The target is a resolvase/invertase-type recombinase catalytic domain-containing protein from Actinomycetes.

Target sequence: MTSIVGYARVSTREQNPAAQEAELRAAGAMRVFVDRGESSRVRDRPQWIACLDYLREGDTLVVRRLDRIAGSEKMAIETINDLAERGVNIRSLSEPDIDTTTPMGRALFGIVAVFAQLRVDRG

Starting minibinder sequence: SDEKFKKATKKLAKDLRELYKEKNQSKEDLAKKMSEKFIDFRKEVGFDEAAAESESEFQDKVFKFFKFLLKIFL

Here is the predicted structure of the unmutated complex.
């Protein structure tokens, strides 16, 4: 059985997590995990950990923006690659091209795994 | 259908790996070549994108996507 699962992370200055949660539920999320805080460190994101533990192969993770799941674009892309290896789709509401549930999006993000394998040694 | 899509995706991945290994390319030129391979992939699988944008708008999005990936995976 497959599910749509939402994840939100709001800074202490962004004080309206209910709006993010409602947006994710409107996109079809049946469960939404919400972290409050500025830190992208995993130990500072207990709901992200719970979200990853809840997700199963075939599920779709929906976020408002990719920066909600990582502290940088690079970290976000690496996270997407790890989720893809688990068979978990990802969809961003604010970056509509980031949508592995569509055939074109799957093709584009299937390439992330290729680039991860090509990781240059000059890094 | 799904089988055709999977075969085309594997071919695309192979083509991109080969392009990445070619020497004496700027990231800009590499991104352009990779985006051209993706455009060929789109034609191969028969996706109808006309409802969303013009061909040039689609090509620009794909080019920007590959530039982004190359920037990330330096």

All structures here, and all verdicts on whether a mutation helps, harms or leaves binding alone, are computed rather than measured.

## Variant 1

Problem: In the starting binder, Phe5 touches target Pro103 and Ala107, Phe58 touches Met104, Lys61 forms a salt bridge with Asp97, and Phe65 meets Leu108 and Phe109. What does Phe5→Tyr/Phe58→Leu/Lys61→Ile/Phe65→Leu do?

Solution: It is predicted to bind worse, with no reliable placement on the target. Shrinking two aromatic side chains while removing a charge pair may cost too much together. The starting design remains the parent sequence.

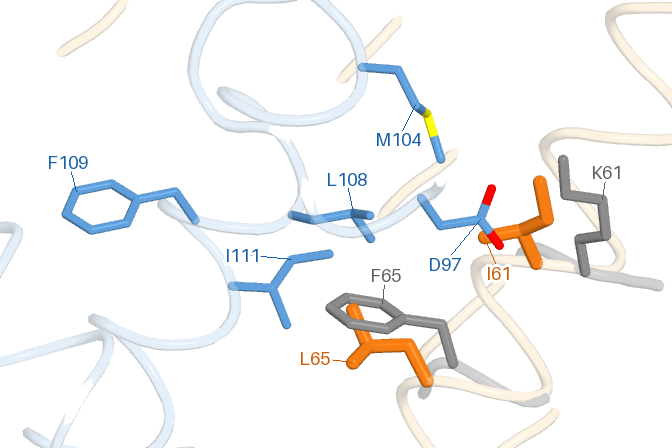
Phe65→Leu and Lys61→Ile near target Asp97, Leu108 and Phe109, with old side chains gray, new ones orange and target residues blue. Throughout, dashed lines are the polar contacts of just the one model drawn; a bond that most other predictions lack is treated as absent in the text.

## Variant 2

Problem: Binder Leu12 contacts target Ile111, Phe41 contacts Ala107, Phe65 meets Leu108 and Phe109, and Ile72 meets Glu73 and Lys74. How does Leu12→Met/Phe41→Trp/Phe65→Arg/Ile72→Glu fare?

Solution: It ranks worse, and its position is uncertain. Arg65 would bring a charge against hydrophobic target residues, a plausible but unisolated cause.

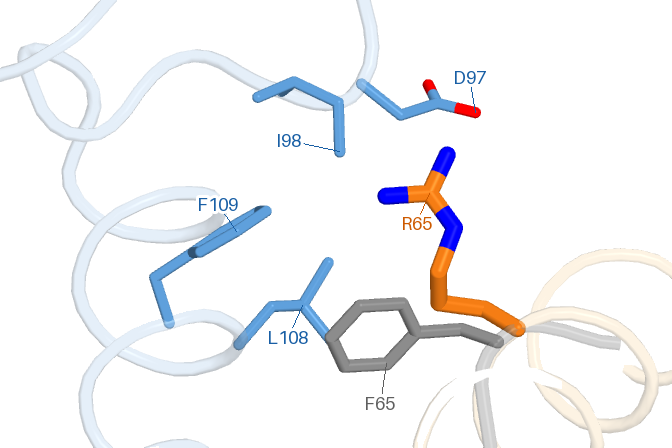
Phe65→Arg, overlaid on the parent's pose, near target Asp97, Leu108 and Phe109.

## Variant 3

Problem: Binder Asp2 and Thr9, in helix 1, have no steady partners. Loop residue Phe47 touches target Pro103 and Met104, and Phe73, in helix 3, touches Ile77 and Phe115. What follows from Asp2→Glu/Thr9→Phe/Phe47→Ile/Phe73→Tyr?

Solution: This is a better predicted binder and becomes the parent sequence. Glu2 forms a salt bridge with target Arg106, and Phe9 covers Ala107, Gly110, Ile111 and Val114. Ile47 keeps the old contacts, while Tyr73 meets Phe115, Ala116 and Arg119. Small alanine and glycine residues probably leave room for the ring at position 9, though the four mutations share the credit.

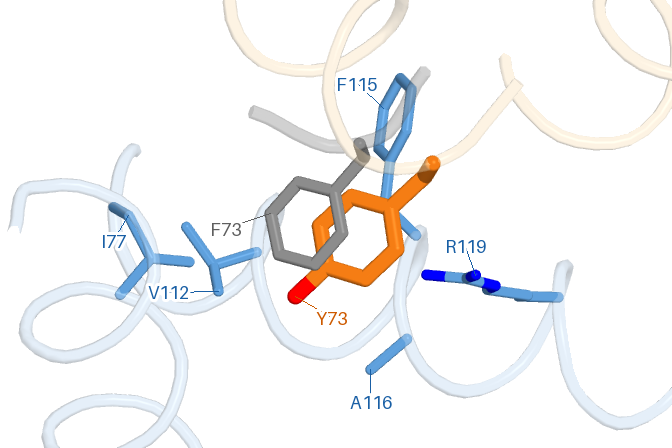
Phe73→Tyr beside target Ile77, Phe115, Ala116 and Arg119.

## Variant 4

Problem: Binder Glu2 pairs with target Arg106, and Arg17 rests against Leu118. What is the effect of Glu2→Gln/Arg17→Val?

Solution: It is predicted to be neutral, so the parent sequence stays. Gln2 loses the salt bridge, while Val17 still reaches target Leu118. The charge pair seems dispensable here, and a short nonpolar group can apparently replace arginine's hydrocarbon stem.

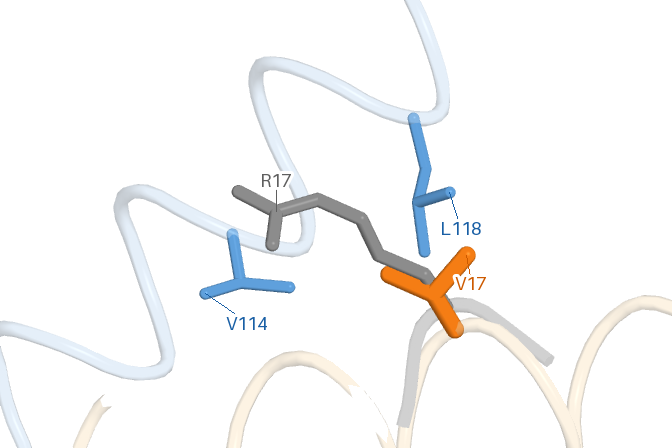
Arg17→Val next to target Val114 and Leu118.

## Variant 5

Problem: Binder Phe9 spans target Ala107, Gly110, Ile111 and Val114, while Phe65 now meets Leu108, Ile111 and Val112. How does Phe9→Leu/Phe65→Leu compare?

Solution: It ranks about level and is not kept. Leu9 only grazes target Arg106 and Ala107, and Leu65 retains just Leu108. Binder Leu74, however, gains target Phe115, Leu118 and Arg119, which may offset the losses.

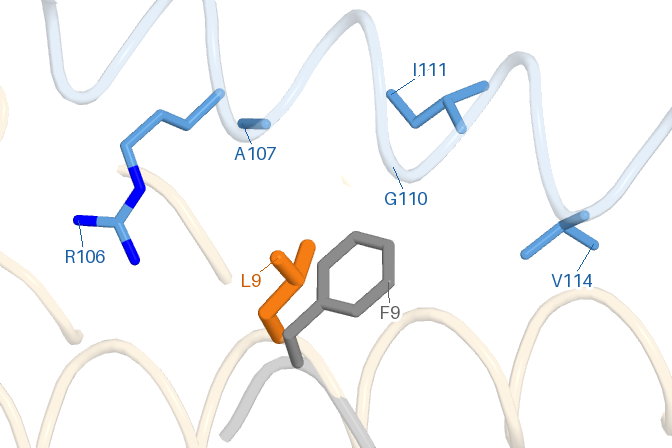
Phe9→Leu facing target Ala107, Gly110, Ile111 and Val114.

## Variant 6

Problem: Binder Phe5 touches target Pro103, Arg106 and Ala107; Phe65 and Phe66 cover Leu108, Ile111, Val112 and Phe115 between them. Ile72 touches Lys74 and makes a backbone hydrogen bond to Arg119. What about Phe5→Asp/Phe65→Leu/Phe66→Met/Ile72→Gln?

Solution: It is predicted to bind far worse, and no trustworthy complex emerges. Leu65 was tolerated in variant 5, so suspicion falls on the polar replacements at 5 and 72 and the lost ring at 66.

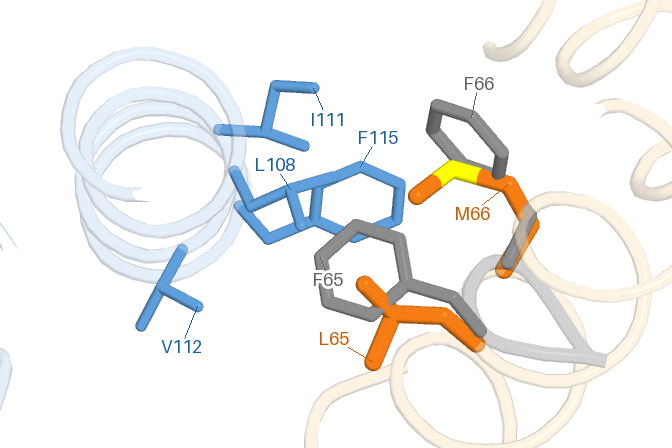
Phe65→Leu and Phe66→Met, overlaid on the parent's pose, near target Leu108, Ile111, Val112 and Phe115.

## Variant 7

Problem: Binder Ala13 grazes target Val114. In helix 2, Met34 touches Phe115, and Phe38 meets Met104, Ala107, Leu108 and Ile111; Phe66, in helix 3, meets Ile111 and Phe115. How does Ala13→Lys/Met34→Glu/Phe38→Val/Phe66→Val rank?

Solution: It ranks far worse, without a dependable binding mode. Two valines probably leave gaps in the hydrophobic center, while the new charges face nonpolar surface.

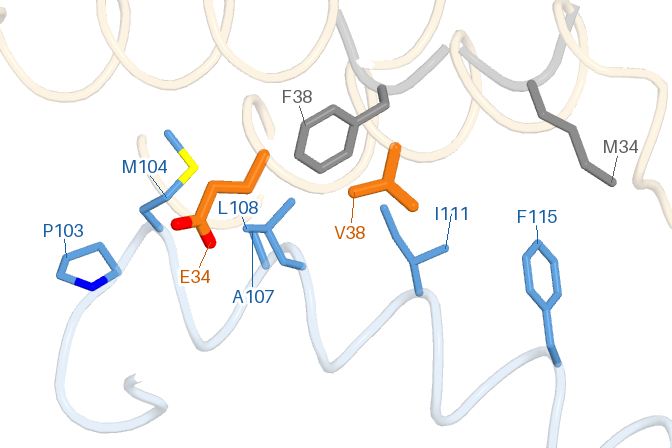
Phe38→Val and Met34→Glu near target Met104, Leu108, Ile111 and Phe115.

## Variant 8

Problem: Binder Phe9 and Phe38 both reach target Ala107 and Ile111, Leu69 contacts Val112 and Phe115, and Ile72 contacts Lys74 and Arg119. What does Phe9→Tyr/Phe38→Leu/Leu69→Phe/Ile72→His do?

Solution: The result is a much poorer predicted binder whose placement is unresolved. Reshaping side chains on all three helices may spoil the fit, but no single mutation can be blamed.

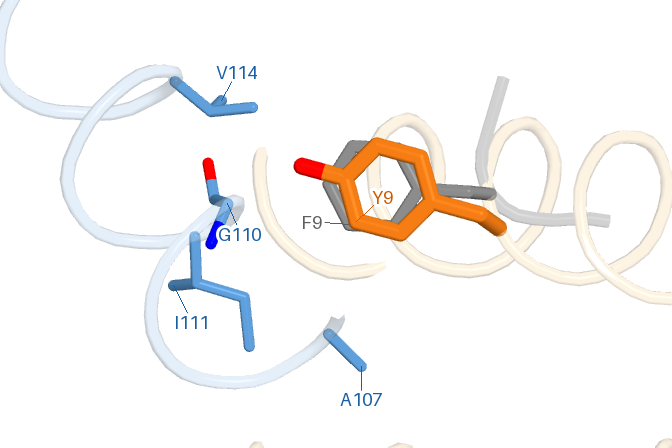
Phe9→Tyr by target Ala107, Gly110, Ile111 and Val114.

## Variant 9

Problem: Binder Leu69 lies against target Val112 and Phe115, and the terminal Leu74 brushes Arg122. What is expected of Leu69→Phe/Leu74→Asp?

Solution: It is predicted to be strongly deleterious. Phe69 keeps both partners, and Asp74 finds none. Binder Ala13 gains target Val114, but Ile47 loses Met104, Phe65 loses Ile111 and Tyr73 loses Ala116. The larger ring may nudge the binder out of place, although the aspartate could also be responsible.

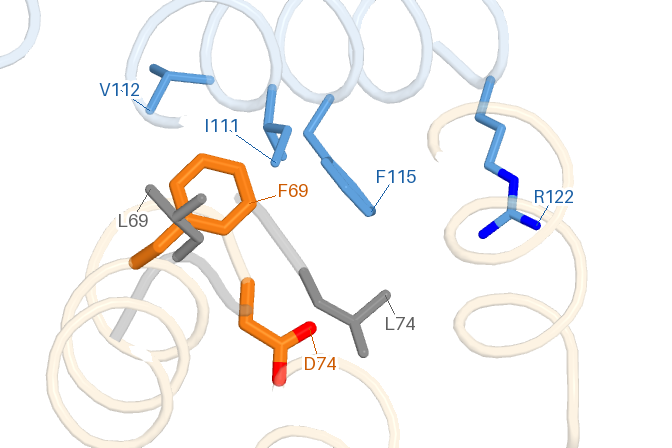
Leu69→Phe and Leu74→Asp near target Val112, Phe115 and Arg122.

## Variant 10

Problem: Binder Glu2, Phe5 and Phe9 line the target from Pro103 to Val114, and Tyr73 meets Phe115, Ala116 and Arg119. How does Glu2→Gln/Phe5→Trp/Phe9→Leu/Tyr73→Leu fare?

Solution: It is inferior by the score. Gln2 drops target Arg106, Trp5 loses Pro103, Leu9 keeps only Gly110, and Leu73 loses Ala116. Binder Lys61 and Phe68 also lose their partners, despite small gains elsewhere. Gln2 and Leu9 were tolerated earlier, which points toward Trp5, Leu73 or the accumulated losses.

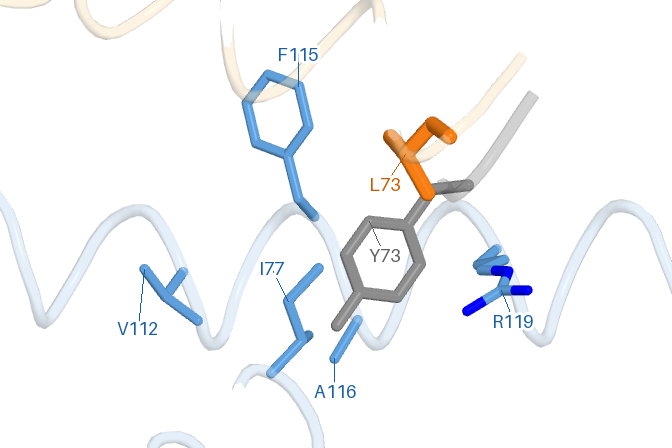
Tyr73→Leu beside target Phe115, Ala116 and Arg119.

## Variant 11

Problem: Binder Ala13 lightly touches target Val114, while Asp29, Ile39 and Lys67 make no lasting contact. What follows from Ala13→Glu/Asp29→Glu/Ile39→Val/Lys67→Leu?

Solution: Predicted binding is far worse, with no credible docked structure. The old contacts explain little. As in variant 7, position 13 receives a long, charged side chain that may not fit beside target Val114, but effects on the binder's fold are also possible.

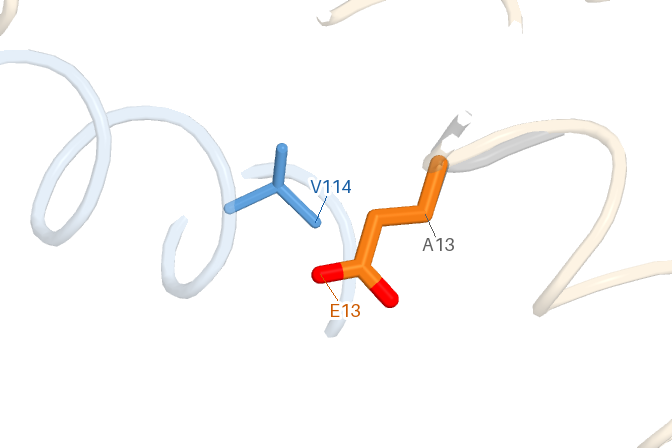
Ala13→Glu, overlaid on the parent's pose, next to target Val114.

## Variant 12

Problem: Binder Leu70 rests on target Phe115, and Ile72 contacts Lys74 and Arg119. How does Leu70→Asp/Ile72→Val compare?

Solution: It ranks far worse and cannot be placed reliably. Aspartate suits an aromatic neighbor poorly and tends to weaken helices, making it the likelier cause, though the shorter Val72 is not cleared.

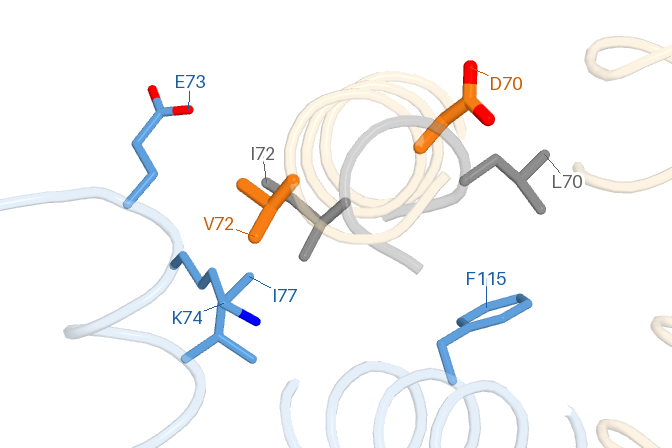
Ile72→Val and Leu70→Asp near target Lys74, Ile77 and Phe115.

## Variant 13

Problem: Binder Phe5 meets target Pro103, Arg106 and Ala107, Phe68 meets Glu73 and Ile77, Leu69 touches Val112 and Phe115, and Leu70 touches Phe115. What does Phe5→Tyr/Phe68→Trp/Leu69→Val/Leu70→Ile do?

Solution: Predicted binding is essentially unchanged, and the parent sequence stands. Tyr5 hydrogen-bonds to the backbone of target Pro103 and Ala107, and Trp68 to Glu73. Val69 and Ile70 both hold Phe115, although Val112 is released. These positions seem to accept related side chains, and the new hydrogen bonds may merely repay the water they displace.

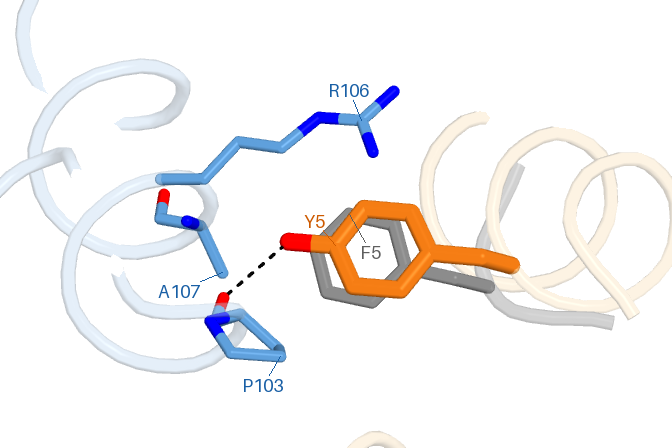
Phe5→Tyr among target Pro103, Arg106 and Ala107.

## Variant 14

Problem: Binder Phe38 and Phe65 share target Leu108 and Ile111, Arg42 grazes Met104, and Phe68 meets Glu73 and Ile77. What is the effect of Phe38→Leu/Arg42→Leu/Phe65→Leu/Phe68→Leu?

Solution: It is predicted to bind much worse, with its orientation in doubt. Every variant that shrinks Phe38 has fared very poorly, suggesting that this central ring matters, although it never changes alone.

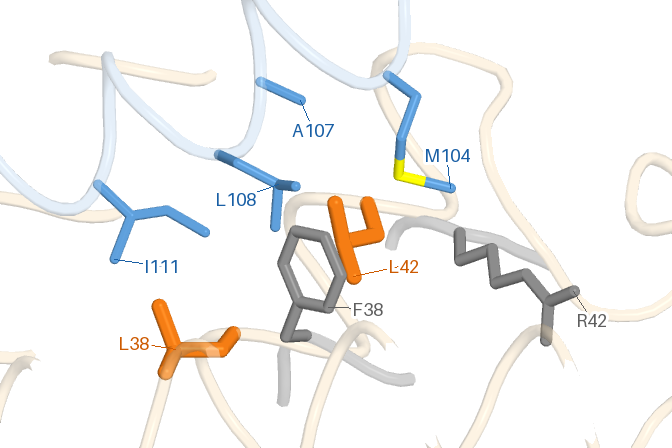
Phe38→Leu and Arg42→Leu near target Met104, Ala107, Leu108 and Ile111.

## Variant 15

Problem: Binder Phe5 touches target Pro103, Arg106 and Ala107, and Tyr73 touches Phe115, Ala116 and Arg119. Lys21 and Glu49 have no steady partners. How does Phe5→Tyr/Lys21→Phe/Glu49→Leu/Tyr73→Phe rank?

Solution: It ranks better and becomes the parent sequence. Tyr5 makes its backbone hydrogen bonds again, Phe21 lies against target Asp121 and Arg122, Phe73 adds Ile77, and Leu49 stays unengaged. Binder Arg17 gains a salt bridge with target Asp121, and the Leu74 backbone bonds to Arg122. Extending the interface toward the target's C-terminus probably helps, though no mutation is isolated.

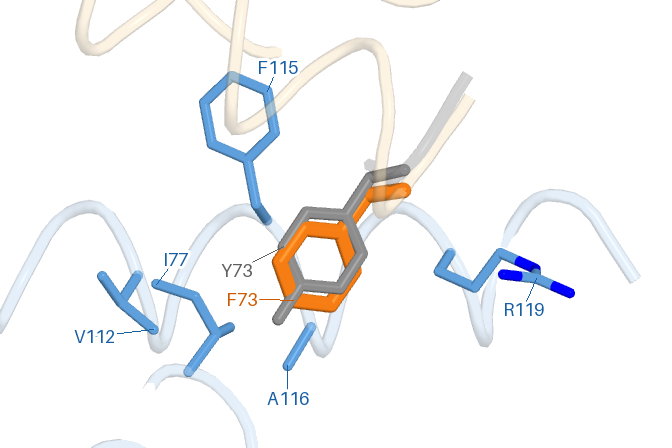
Tyr73→Phe beside target Ile77, Phe115, Ala116 and Arg119.

## Variant 16

Problem: Binder Phe73 contacts target Ile77, Phe115, Ala116 and Arg119, and the Leu74 backbone bonds to Arg122. What about Phe73→Leu/Leu74→Ala?

Solution: This is a far poorer predicted binder, lacking a convincing bound position. Alanine could still make a backbone bond, so lost side-chain bulk is the likelier explanation. Leu73 also appeared in the poorer variant 10, hinting that this site prefers a ring.

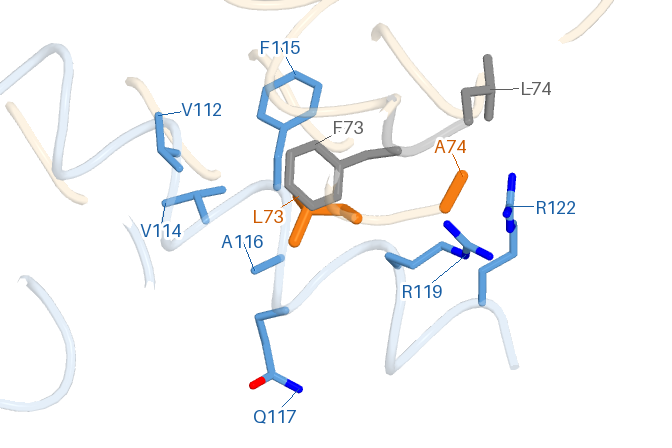
Phe73→Leu and Leu74→Ala, overlaid on the parent's pose, near target Phe115, Ala116, Arg119 and Arg122.

## Variant 17

Problem: Binder Tyr5 hydrogen-bonds to the backbone of target Pro103 and Ala107, while loop residue Glu22 has no regular partner. What does Tyr5→Phe/Glu22→Met do?

Solution: It is predicted to be neutral and is not adopted. Phe5 sits against target Pro103, Arg106 and Ala107, and Met22 stays unengaged. The ring appears to matter more than its hydroxyl.

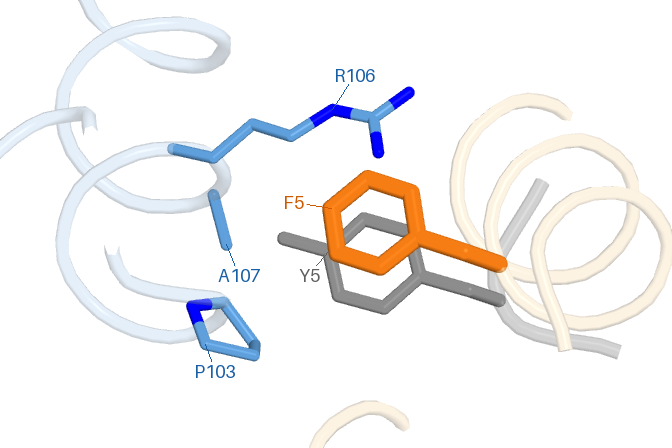
Tyr5→Phe near target Pro103, Arg106 and Ala107.

## Variant 18

Problem: Binder Tyr5 still bonds to target Pro103 and Ala107, and Phe68 touches Glu73 and Ile77. How does Tyr5→Phe/Phe68→Leu fare?

Solution: It is superior by the score and becomes the parent sequence. Phe5 packs as in variant 17, and Leu68 keeps both partners. Binder Leu69 and Ile72 now reach target Ile77, and the Phe73 backbone bonds to Arg122. Since Tyr5→Phe looked neutral, Leu68 probably supplies the gain, perhaps by letting helix 3 settle closer.

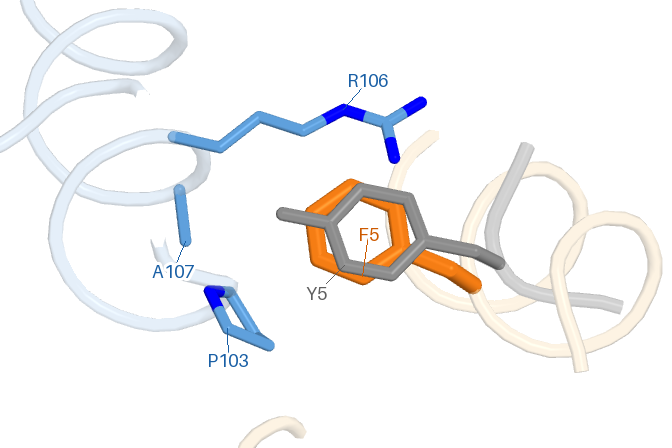
Tyr5→Phe facing target Pro103, Arg106 and Ala107.

## Variant 19

Problem: Binder Lys6 brushes target Arg106, Phe9 covers Ala107, Gly110, Ile111 and Val114, Ile47 meets Pro103 and Met104, and Leu68 meets Glu73 and Ile77. What follows from Lys6→Glu/Phe9→Tyr/Ile47→Leu/Leu68→Phe?

Solution: It is predicted to bind worse and is dropped. Leu47 and Phe68 keep their partners, but Glu6 has none. Tyr9 bonds to the backbone of target Ala107 and Ile111 yet packs only against Ala107. Binder Glu2 loses its salt bridge, and Phe5 loses target Pro103 and Ala107. The hydroxyl may displace helix 1, and restoring Phe68 probably undoes the previous gain.

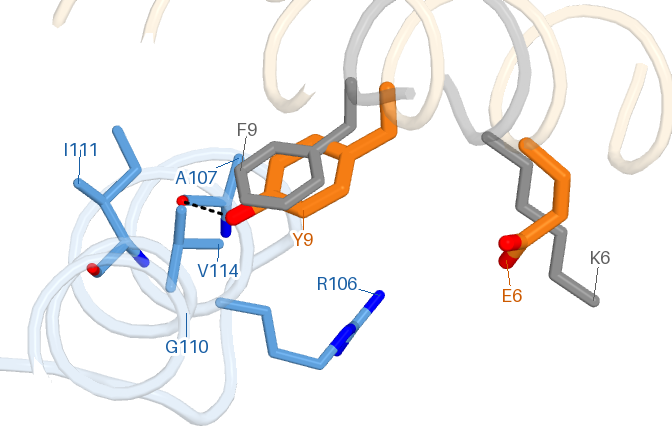
Phe9→Tyr and Lys6→Glu near target Arg106, Ala107, Gly110 and Ile111.

## What the predictions favor

The best design is variant 18, which ranks far better than the start and has a confidently modelled interface. It carries Asp2→Glu/Thr9→Phe/Lys21→Phe/Phe47→Ile/Glu49→Leu/Phe68→Leu.

Final sequence: SEEKFKKAFKKLAKDLRELYFEKNQSKEDLAKKMSEKFIDFRKEVGIDLAAAESESEFQDKVFKFFKLLLKIFL

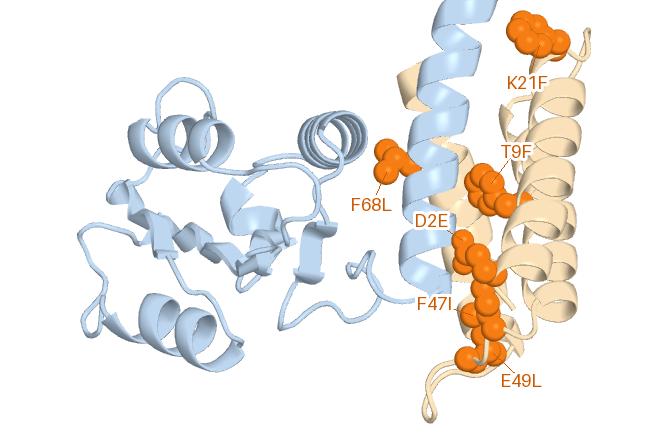
The final complex, with the target pale blue, the binder pale orange and side chains that differ from the start as orange spheres.

The predictions favor broad hydrophobic coverage of the target helix from Pro103 to Arg122. Binder Phe38, Phe65 and Phe66 cover its middle, around Leu108 and Ile111, with Met34, Leu69 and Leu70 against target Phe115. Helix 1 does well with phenylalanine or tyrosine at 5 and phenylalanine at 9, over the small target residues Ala107 and Gly110. Leucine at 9 and 65 is tolerated in one combination.

Toward the target's C-terminus, the favored designs have rings at binder positions 21 and 73 and retain Leu74. Near target Ile77, leucine appears preferable to phenylalanine at binder position 68. Salt bridges to target Asp97, Arg106 and Asp121 line the rim, though the Arg106 pair seems optional, and added hydrogen bonds alone do not signal better predicted binding.

Most evidence comes from combined mutations, so the cautions are inferences. The predictions disfavor charges at binder positions 5, 13, 34, 65, 70, 72 and 74, smaller side chains at 38, 66 and 73, phenylalanine at 69 and tyrosine at 9.